# Editing a helical minibinder against a bacterial DUF3343 domain-containing protein

A phenylalanine on a strand marked the site on this bacterial DUF3343 domain-containing protein, alongside a helix bearing histidine, leucine and several lysines. The starting binder was a 70-residue minibinder with two helices.

Target sequence: MNTYAIITFHNTHFALKAKKYFEKYGLKSDTIPVPREFSSECGFCSKILWKDKNIAEEIMKKNKIIYESIYRWERDEKKEKKFNFV

Starting binder: SSDDEIYEEFLEELQKIINKFFKEFLKIEEEGGGGDDEEIEKKLKKLDKKLDEEKAKIMQEYERKREQQE

The two are predicted to dock like this:
């Protein structure tokens, strides 16, 4: 069982900008389609471990990355292979 | 199962387009180091549109393949 933070964005390129700076600071992240259980204007989000939420927020603030919302998402690793995206 | 194979192919195709547009995004940001924010914003909006269009095509193909498995 893993707990994630799903960071949504108003514009798709902010998801790409987040990918850039999360990689730059060595923060493990995945850029994925937004899970259907969350509402979003943009169809891509950042998935990070929940424990890294505060660090991710600091990185985004420092680098002027505008996000929409941050959701808590609990997933079994085996269930992550099933499609349920926007 | 064939559903698992279709899903994995879908994820691979999504990752390919993300990597493609990520490389383009990085090029656009390198250009923006000169401070022409308005031109850079136009390029980023154009990138957003193209990525969304390619994602939609991949999702449509995935749904088509799922329907044929039923």
């Amino acid at each position: 069982m893993n707990t994630y933070a799903i960071i949504t964005f108003h514009n798709t390129h902010f998801a790409l900008k987040a990918k850039k700076y999360f990689e730059k600071y060595g923060l493990k992240s995945d850029t994925i389609p937004v899970p259907r259980e969350f509402s979003s204007e943009c169809g891509f989000c950042s998935k990070i471990l929940w424990k890294d939420k505060n660090i991710a927020e600091e990185i985004m603030k420092k680098n002027k990355i505008i996000y929409e919302s941050i959701y808590r998402w609990e997933r079994d690793e085996k269930k992550e292979k099933k499609f349920n995206f926007v | 199962s064939s559903d698992d194979e279709i899903y994995e192919e879908f994820l691979e195709e999504l990752q390919k387009i993300i990597n493609k547009f990520f490389k383009e995004f990085l090029k656009i940001e390198e250009e923006g180091g000169g401070g022409d924010d308005e031109e850079i914003e136009k390029k980023l909006k154009k990138l957003d549109k193209k990525l969304d269009e390619e994602k939609a095509k991949i999702m449509q193909e995935y749904e088509r393949k799922r329907e044929q498995q039923e």

All structures and effects on binding were computed, reflecting a model's judgment of the interface rather than any measurement. Each variant edited the parent, the best binder so far, and its edits were carried forward only if it improved on that parent.

## Variant 1

The edits were F to L at position 10, F to M at 21, E to K at 29 and K to I at 55. Binder E29 had formed a salt bridge with target K20, and K55 had hydrogen-bonded to the target backbone at G43 and V86. The variant was predicted to be a far weaker binder. It had no reliable pose, possibly reflecting charge repulsion and lost hydrogen bonds.

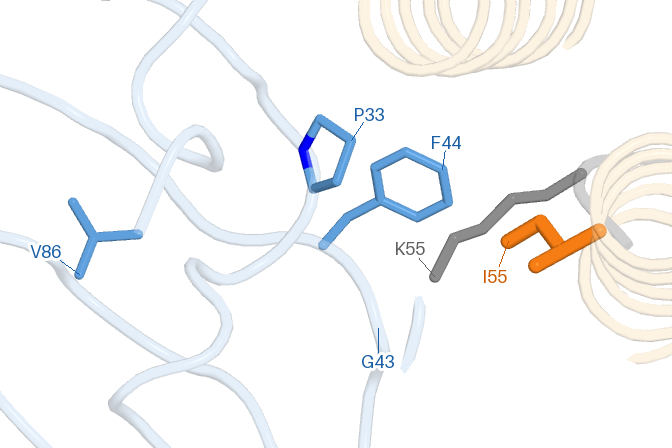
K to I at position 55 near target G43, F44 and V86, with the old side chain gray, the new one orange and target residues blue. The close-ups each come from a single predicted structure, whose polar contacts are dashed; the discussion ignores those that don't recur across predictions.

## Variant 2

This variant changed N to D at position 19, F to A at 21 and L to D at 47, residues that had only grazed target K19 or L16. The computed outcome was negative for binding. Binder D48 and D52 lost hydrogen bonds to target H13 and T12, perhaps because removing hydrophobic bulk unsettled the helices.

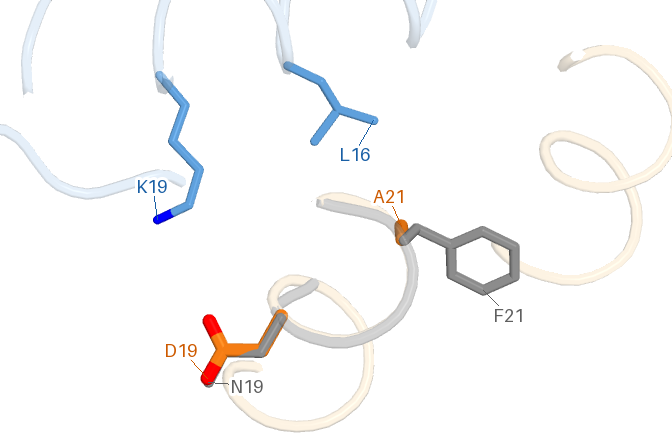
F to A at position 21 and N to D at 19, with target L16 and K19.

## Variant 3

The edits were E to F at position 8, F to G at 22, L to Q at 26 and Y to I at 62. Binder F22 had rested against target L16, K19 and K20, and L26 against that same K20. Per the model, affinity probably fell sharply. No dependable pose emerged; glycine plausibly both emptied a contact and weakened helix 1.

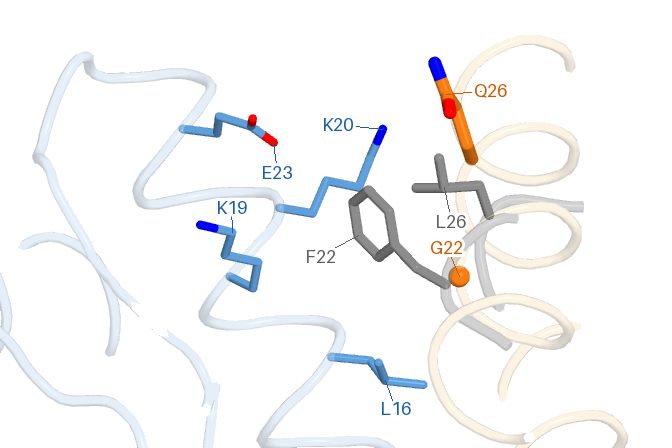
F to G at position 22 and L to Q at 26, with target L16, K19 and K20.

## Variant 4

Y to F at position 7 came with F to H at 21, E to Q at 29 and D to E at 48. Binder Y7, E29 and D48 had made polar contacts with target E80, K20 and H13, respectively. The result was a much weaker predicted binder. The model could not place it confidently, suggesting that even conservative polar edits could add up.

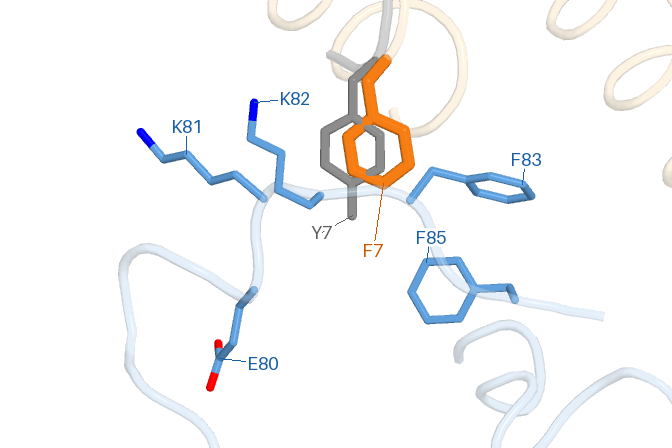
Y to F at position 7, overlaid on the parent's pose, with target E80 to F83 and F85.

## Variant 5

The edits were F to V at position 25, E to D at 29, L to Y at 44 and E to K at 63. Binder F25 had spanned target H13, L16, K17 and K20. The calculation came out negative for binding. In a shifted pose, V25 reached only target L16 and K17, a loss that D29's salt bridges to target K17 and K20 apparently did not offset.

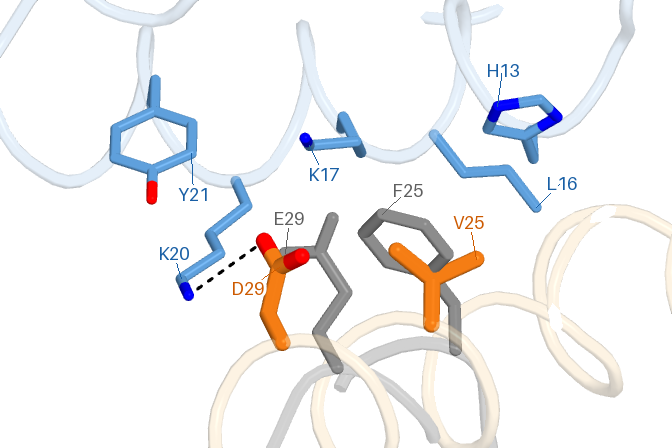
F to V at position 25 and E to D at 29, with target H13, L16, K17 and K20.

## Variant 6

This variant changed F to Q at position 22, F to W at 25, D to L at 48 and Y to V at 62. Both phenylalanines had covered the target helix around L16, and D48 had bonded to target H13. The model indicated a probable steep drop in affinity. Without a trustworthy pose, the cause remained unclear.

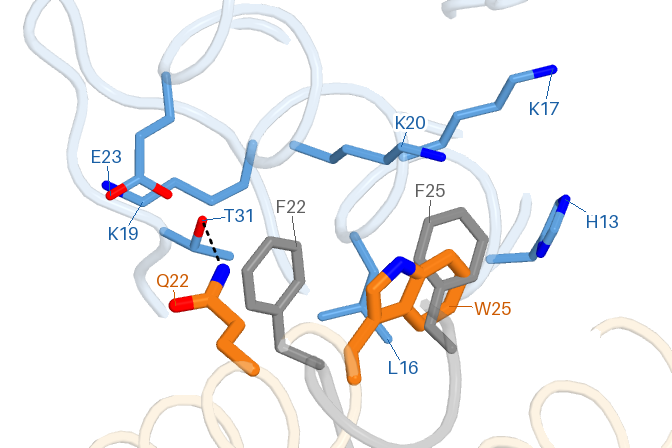
F to Q at position 22 and F to W at 25, with target H13, L16 and K20.

## Variant 7

The edits were F to L at position 25, D to W at 48, D to L at 52 and Y to L at 62. The aspartates had hydrogen-bonded to target H13 and T12. This was a far weaker binder in the prediction. No pose was convincing, possibly because hydrophobic replacements suited that polar patch poorly.

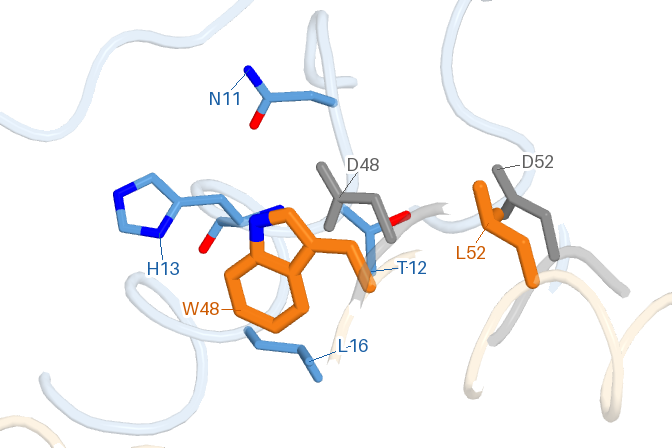
D to W at position 48 and D to L at 52, with target T12 and H13.

## Variant 8

D to E at position 4 accompanied L to F at 51 and M to K at 59. Binder D4 had paired with target K82, and L51 had touched target T12 and F44. The computed outcome was essentially flat for binding, so the parent stayed. F51 kept those partners while the pose shifted and E4 paired with target R36, apparently an even trade.

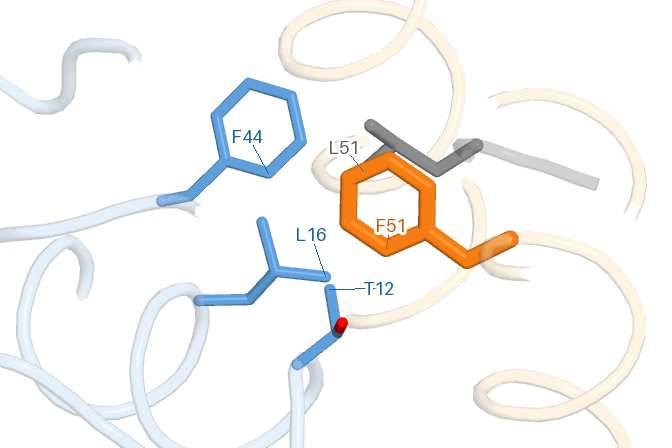
L to F at position 51, with target T12, L16 and F44.

## Variant 9

The edits were L to K at position 44, D to N at 48 and L to T at 51, along the helix 2 face that had met target T12, H13 and F44. Per the model, they probably lowered affinity greatly. Binder K44 lost steady contact, N48 made no hydrogen bonds and T51 missed target F44, suggesting that this face had loosened.

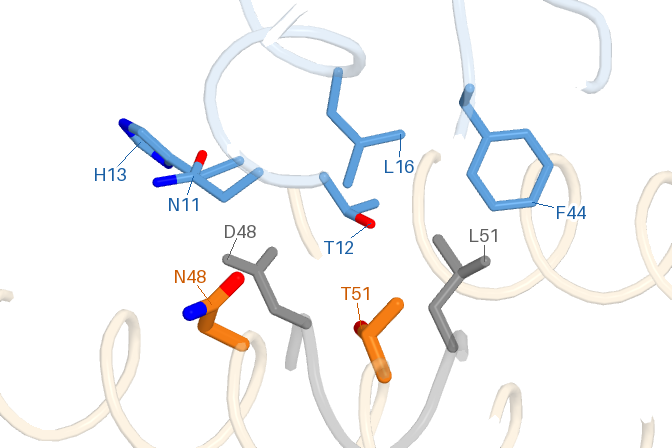
D to N at position 48 and L to T at 51, with target T12, H13 and F44.

## Variant 10

This variant changed F to Y at position 21, E to G at 29, D to T at 48 and E to D at 63. Binder E29 and D48 had engaged target K20 and H13. It was modelled as a much weaker binder. Its placement was uncertain, perhaps because both carboxylates were gone.

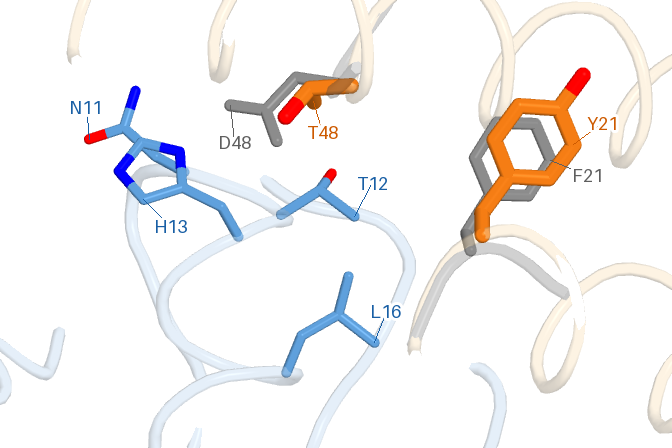
D to T at position 48 and F to Y at 21, overlaid on the parent's pose, with target T12, H13 and L16.

## Variant 11

The edits were F to Y at position 10, Q to M at 15, I to F at 18 and F to Y at 22. Binder Q15 had lacked a steady partner, while I18 had touched target T31 and F44. The computed outcome was positive for binding, and this variant became the parent.

In a shifted pose, M15 lay across target T31, I32, P33 and F44. F18 kept the isoleucine's partners and added target A15, L16 and K19, while Y22 retained the old ring's contacts. Fuller hydrophobic coverage between the target's strands and helix likely helped, though no edit was tested alone.

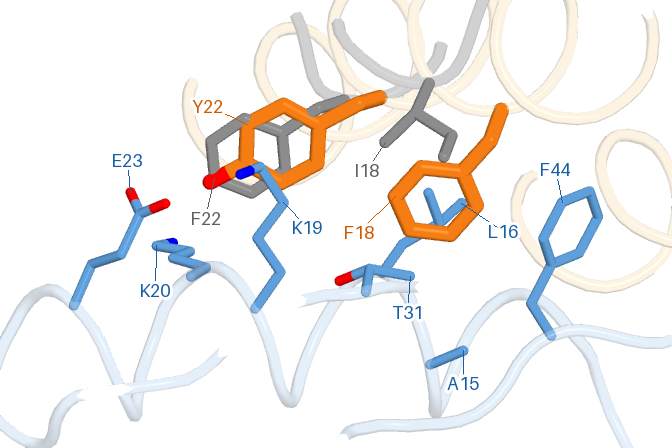
I to F at position 18 and F to Y at 22, with target A15, L16, K19, K20, T31 and F44.

## Variant 12

L to F at position 14 came with Y to K at 22 and M to I at 59. Binder L14 had contacted target P33, C42 and F44, and Y22 had covered target L16, K19 and K20. Modelled affinity probably dropped sharply. F14 added target G43, but K22 kept only target L16, plausibly repelled by the target's lysines.

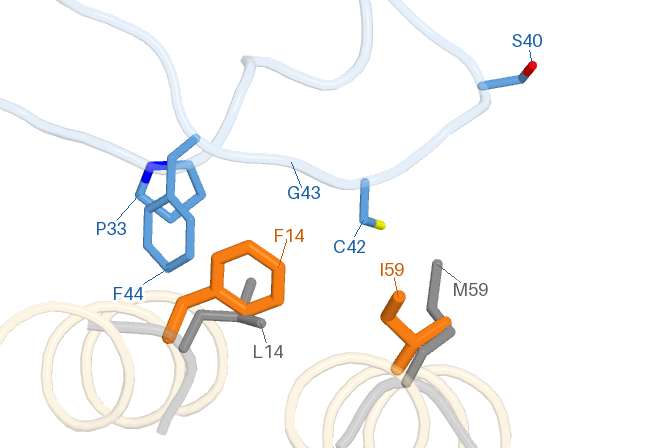
L to F at position 14 and M to I at 59, with target P33, C42, G43 and F44.

## Variant 13

The edits were E to F at position 29, L to H at 51 and K to Q at 55. Binder E29 had paired with target K20, and K55 had hydrogen-bonded to target T12 and C42. The variant was a weaker predicted binder. H51 and Q55 preserved their packing, so the missing salt bridge and hydrogen bonds were likely contributors.

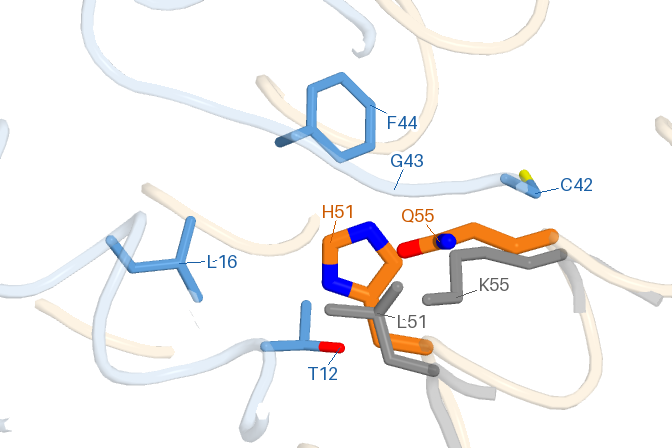
K to Q at position 55 and L to H at 51, with target T12, C42 and F44.

## Variant 14

This variant changed Y to F at positions 7 and 62, and L to R at 44. Binder Y7 had leaned on target R36, and L44 on target H13. The calculation was negative for binding. F7 kept its contact, but R44 merely brushed target H13 and binder D48 lost its bond to that residue's backbone, hinting at a disturbed histidine site.

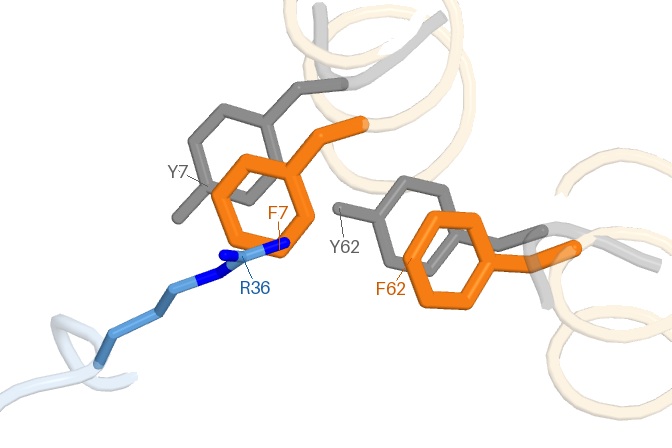
Y to F at positions 7 and 62, with target R36.

## Variant 15

The edits were F to L at position 25, L to I at 44 and K to A at 55. The old side chains' target partners had included K17 and K20, H13, and T12 and C42, respectively. Per the model, affinity probably fell a long way. L25 kept only target L16, A55 only target F44, and I44 nothing steady, suggesting insufficient reach.

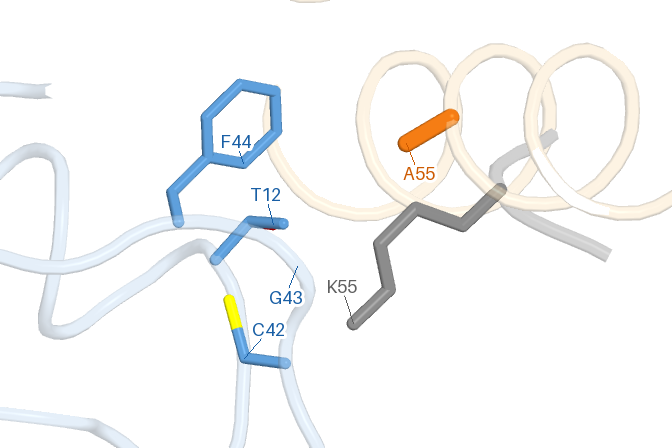
K to A at position 55, with target T12, C42, G43 and F44.

## Variant 16

I to L at position 17 accompanied Y to F at 22, L to M at 51 and M to K at 59. Binder Y22 had covered target L16, K19 and K20, and L51 had met target T12. The variant was predicted to bind about equally well and was not kept. M51 added target L16, and F22 held the same partners, suggesting that the hydroxyl was dispensable.

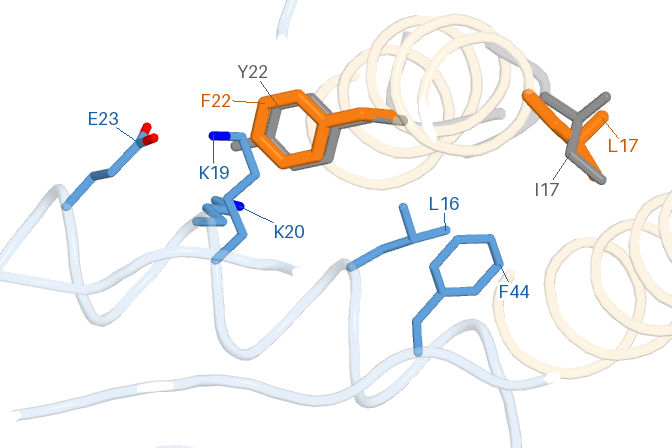
Y to F at position 22 and I to L at 17, with target L16, K19, K20 and F44.

## Variant 17

The edits were I to Y at position 40, K to R at 55 and M to K at 59. Binder I40 had lacked a steady partner, K55 had bonded to target T12 and C42, and M59 had touched that cysteine. The computed outcome was positive for binding, making this the new parent.

R55 hydrogen-bonded to the backbone of target E41 and lay against target G43 and F44, while Y40 grazed target K17. Binder L51 and D52 regained target F44 and T12, respectively. Arginine's long reach and flat, donor-rich tip may have suited this loop, although its contribution was not isolated.

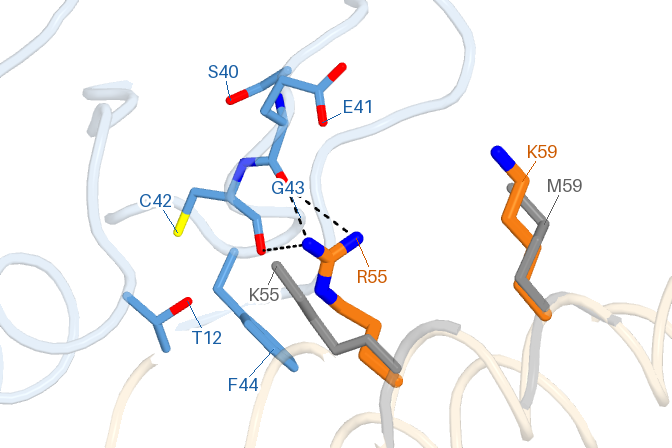
K to R at position 55 and M to K at 59, with target T12 and S40 to F44.

## Variant 18

This variant changed Y to L at position 22, L to F at 47, D to E at 48 and Y to F at 62. Binder Y22 had reached target K20, and D48 had bonded to both backbone and side chain of target H13. The model pointed to much lower affinity. L22 lost that lysine and E48 the backbone bond, suggesting that shape and length mattered.

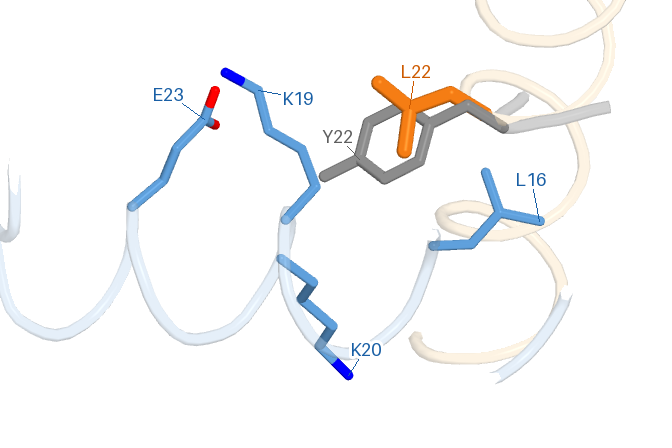
Y to L at position 22, with target L16, K19 and K20.

## Variant 19

The edits were Y to S at position 7, F to Q at 25 and G to E at loop position 34. Binder Y7 had touched target R36, and F25 had covered target L16, K17 and K20. The variant was a far weaker predicted binder. S7 lost contact, and Q25's new bond to the backbone of target H13 apparently could not replace aromatic packing.

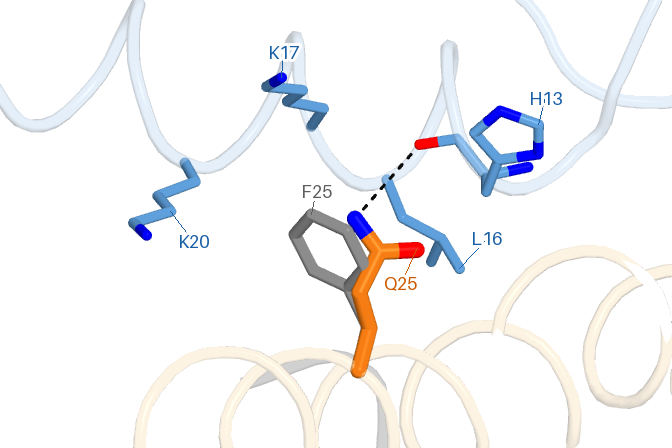
F to Q at position 25, with target H13, L16, K17 and K20.

## The final design and what the target wants

Variant 17, which also carried the edits of variant 11, was the best design, with a confidently predicted interface.

Final binder: SSDDEIYEEYLEELMKIFNKFYKEFLKIEEEGGGGDDEEYEKKLKKLDKKLDEERAKIKQEYERKREQQE

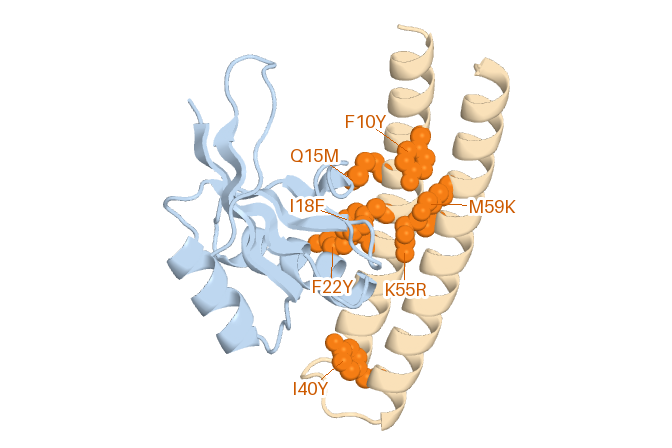
The final complex, with the target pale blue, the binder pale orange and side chains that differ from the start as orange spheres.

On binder helix 1, the predictions favored a continuous hydrophobic face: L14 and M15 over target P33 and F44, F18 spanning strands and helix, and F or Y at 22 with F25 over target L16 and the neighboring lysine stems. Binder E29 supplied a complementary charge for target K20.

On helix 2, they favored L44 and D48 at target H13, a hydrophobic residue at 51 and D52 at target T12, and R55 reaching the target loop beside F44.

Because edits came in groups, these preferences remained inferences. The predictions argued against nonaromatic residues at binder position 22, replacing F25, L44 or D48, removing the acid at 29, and giving up the long, positively charged side chain at 55.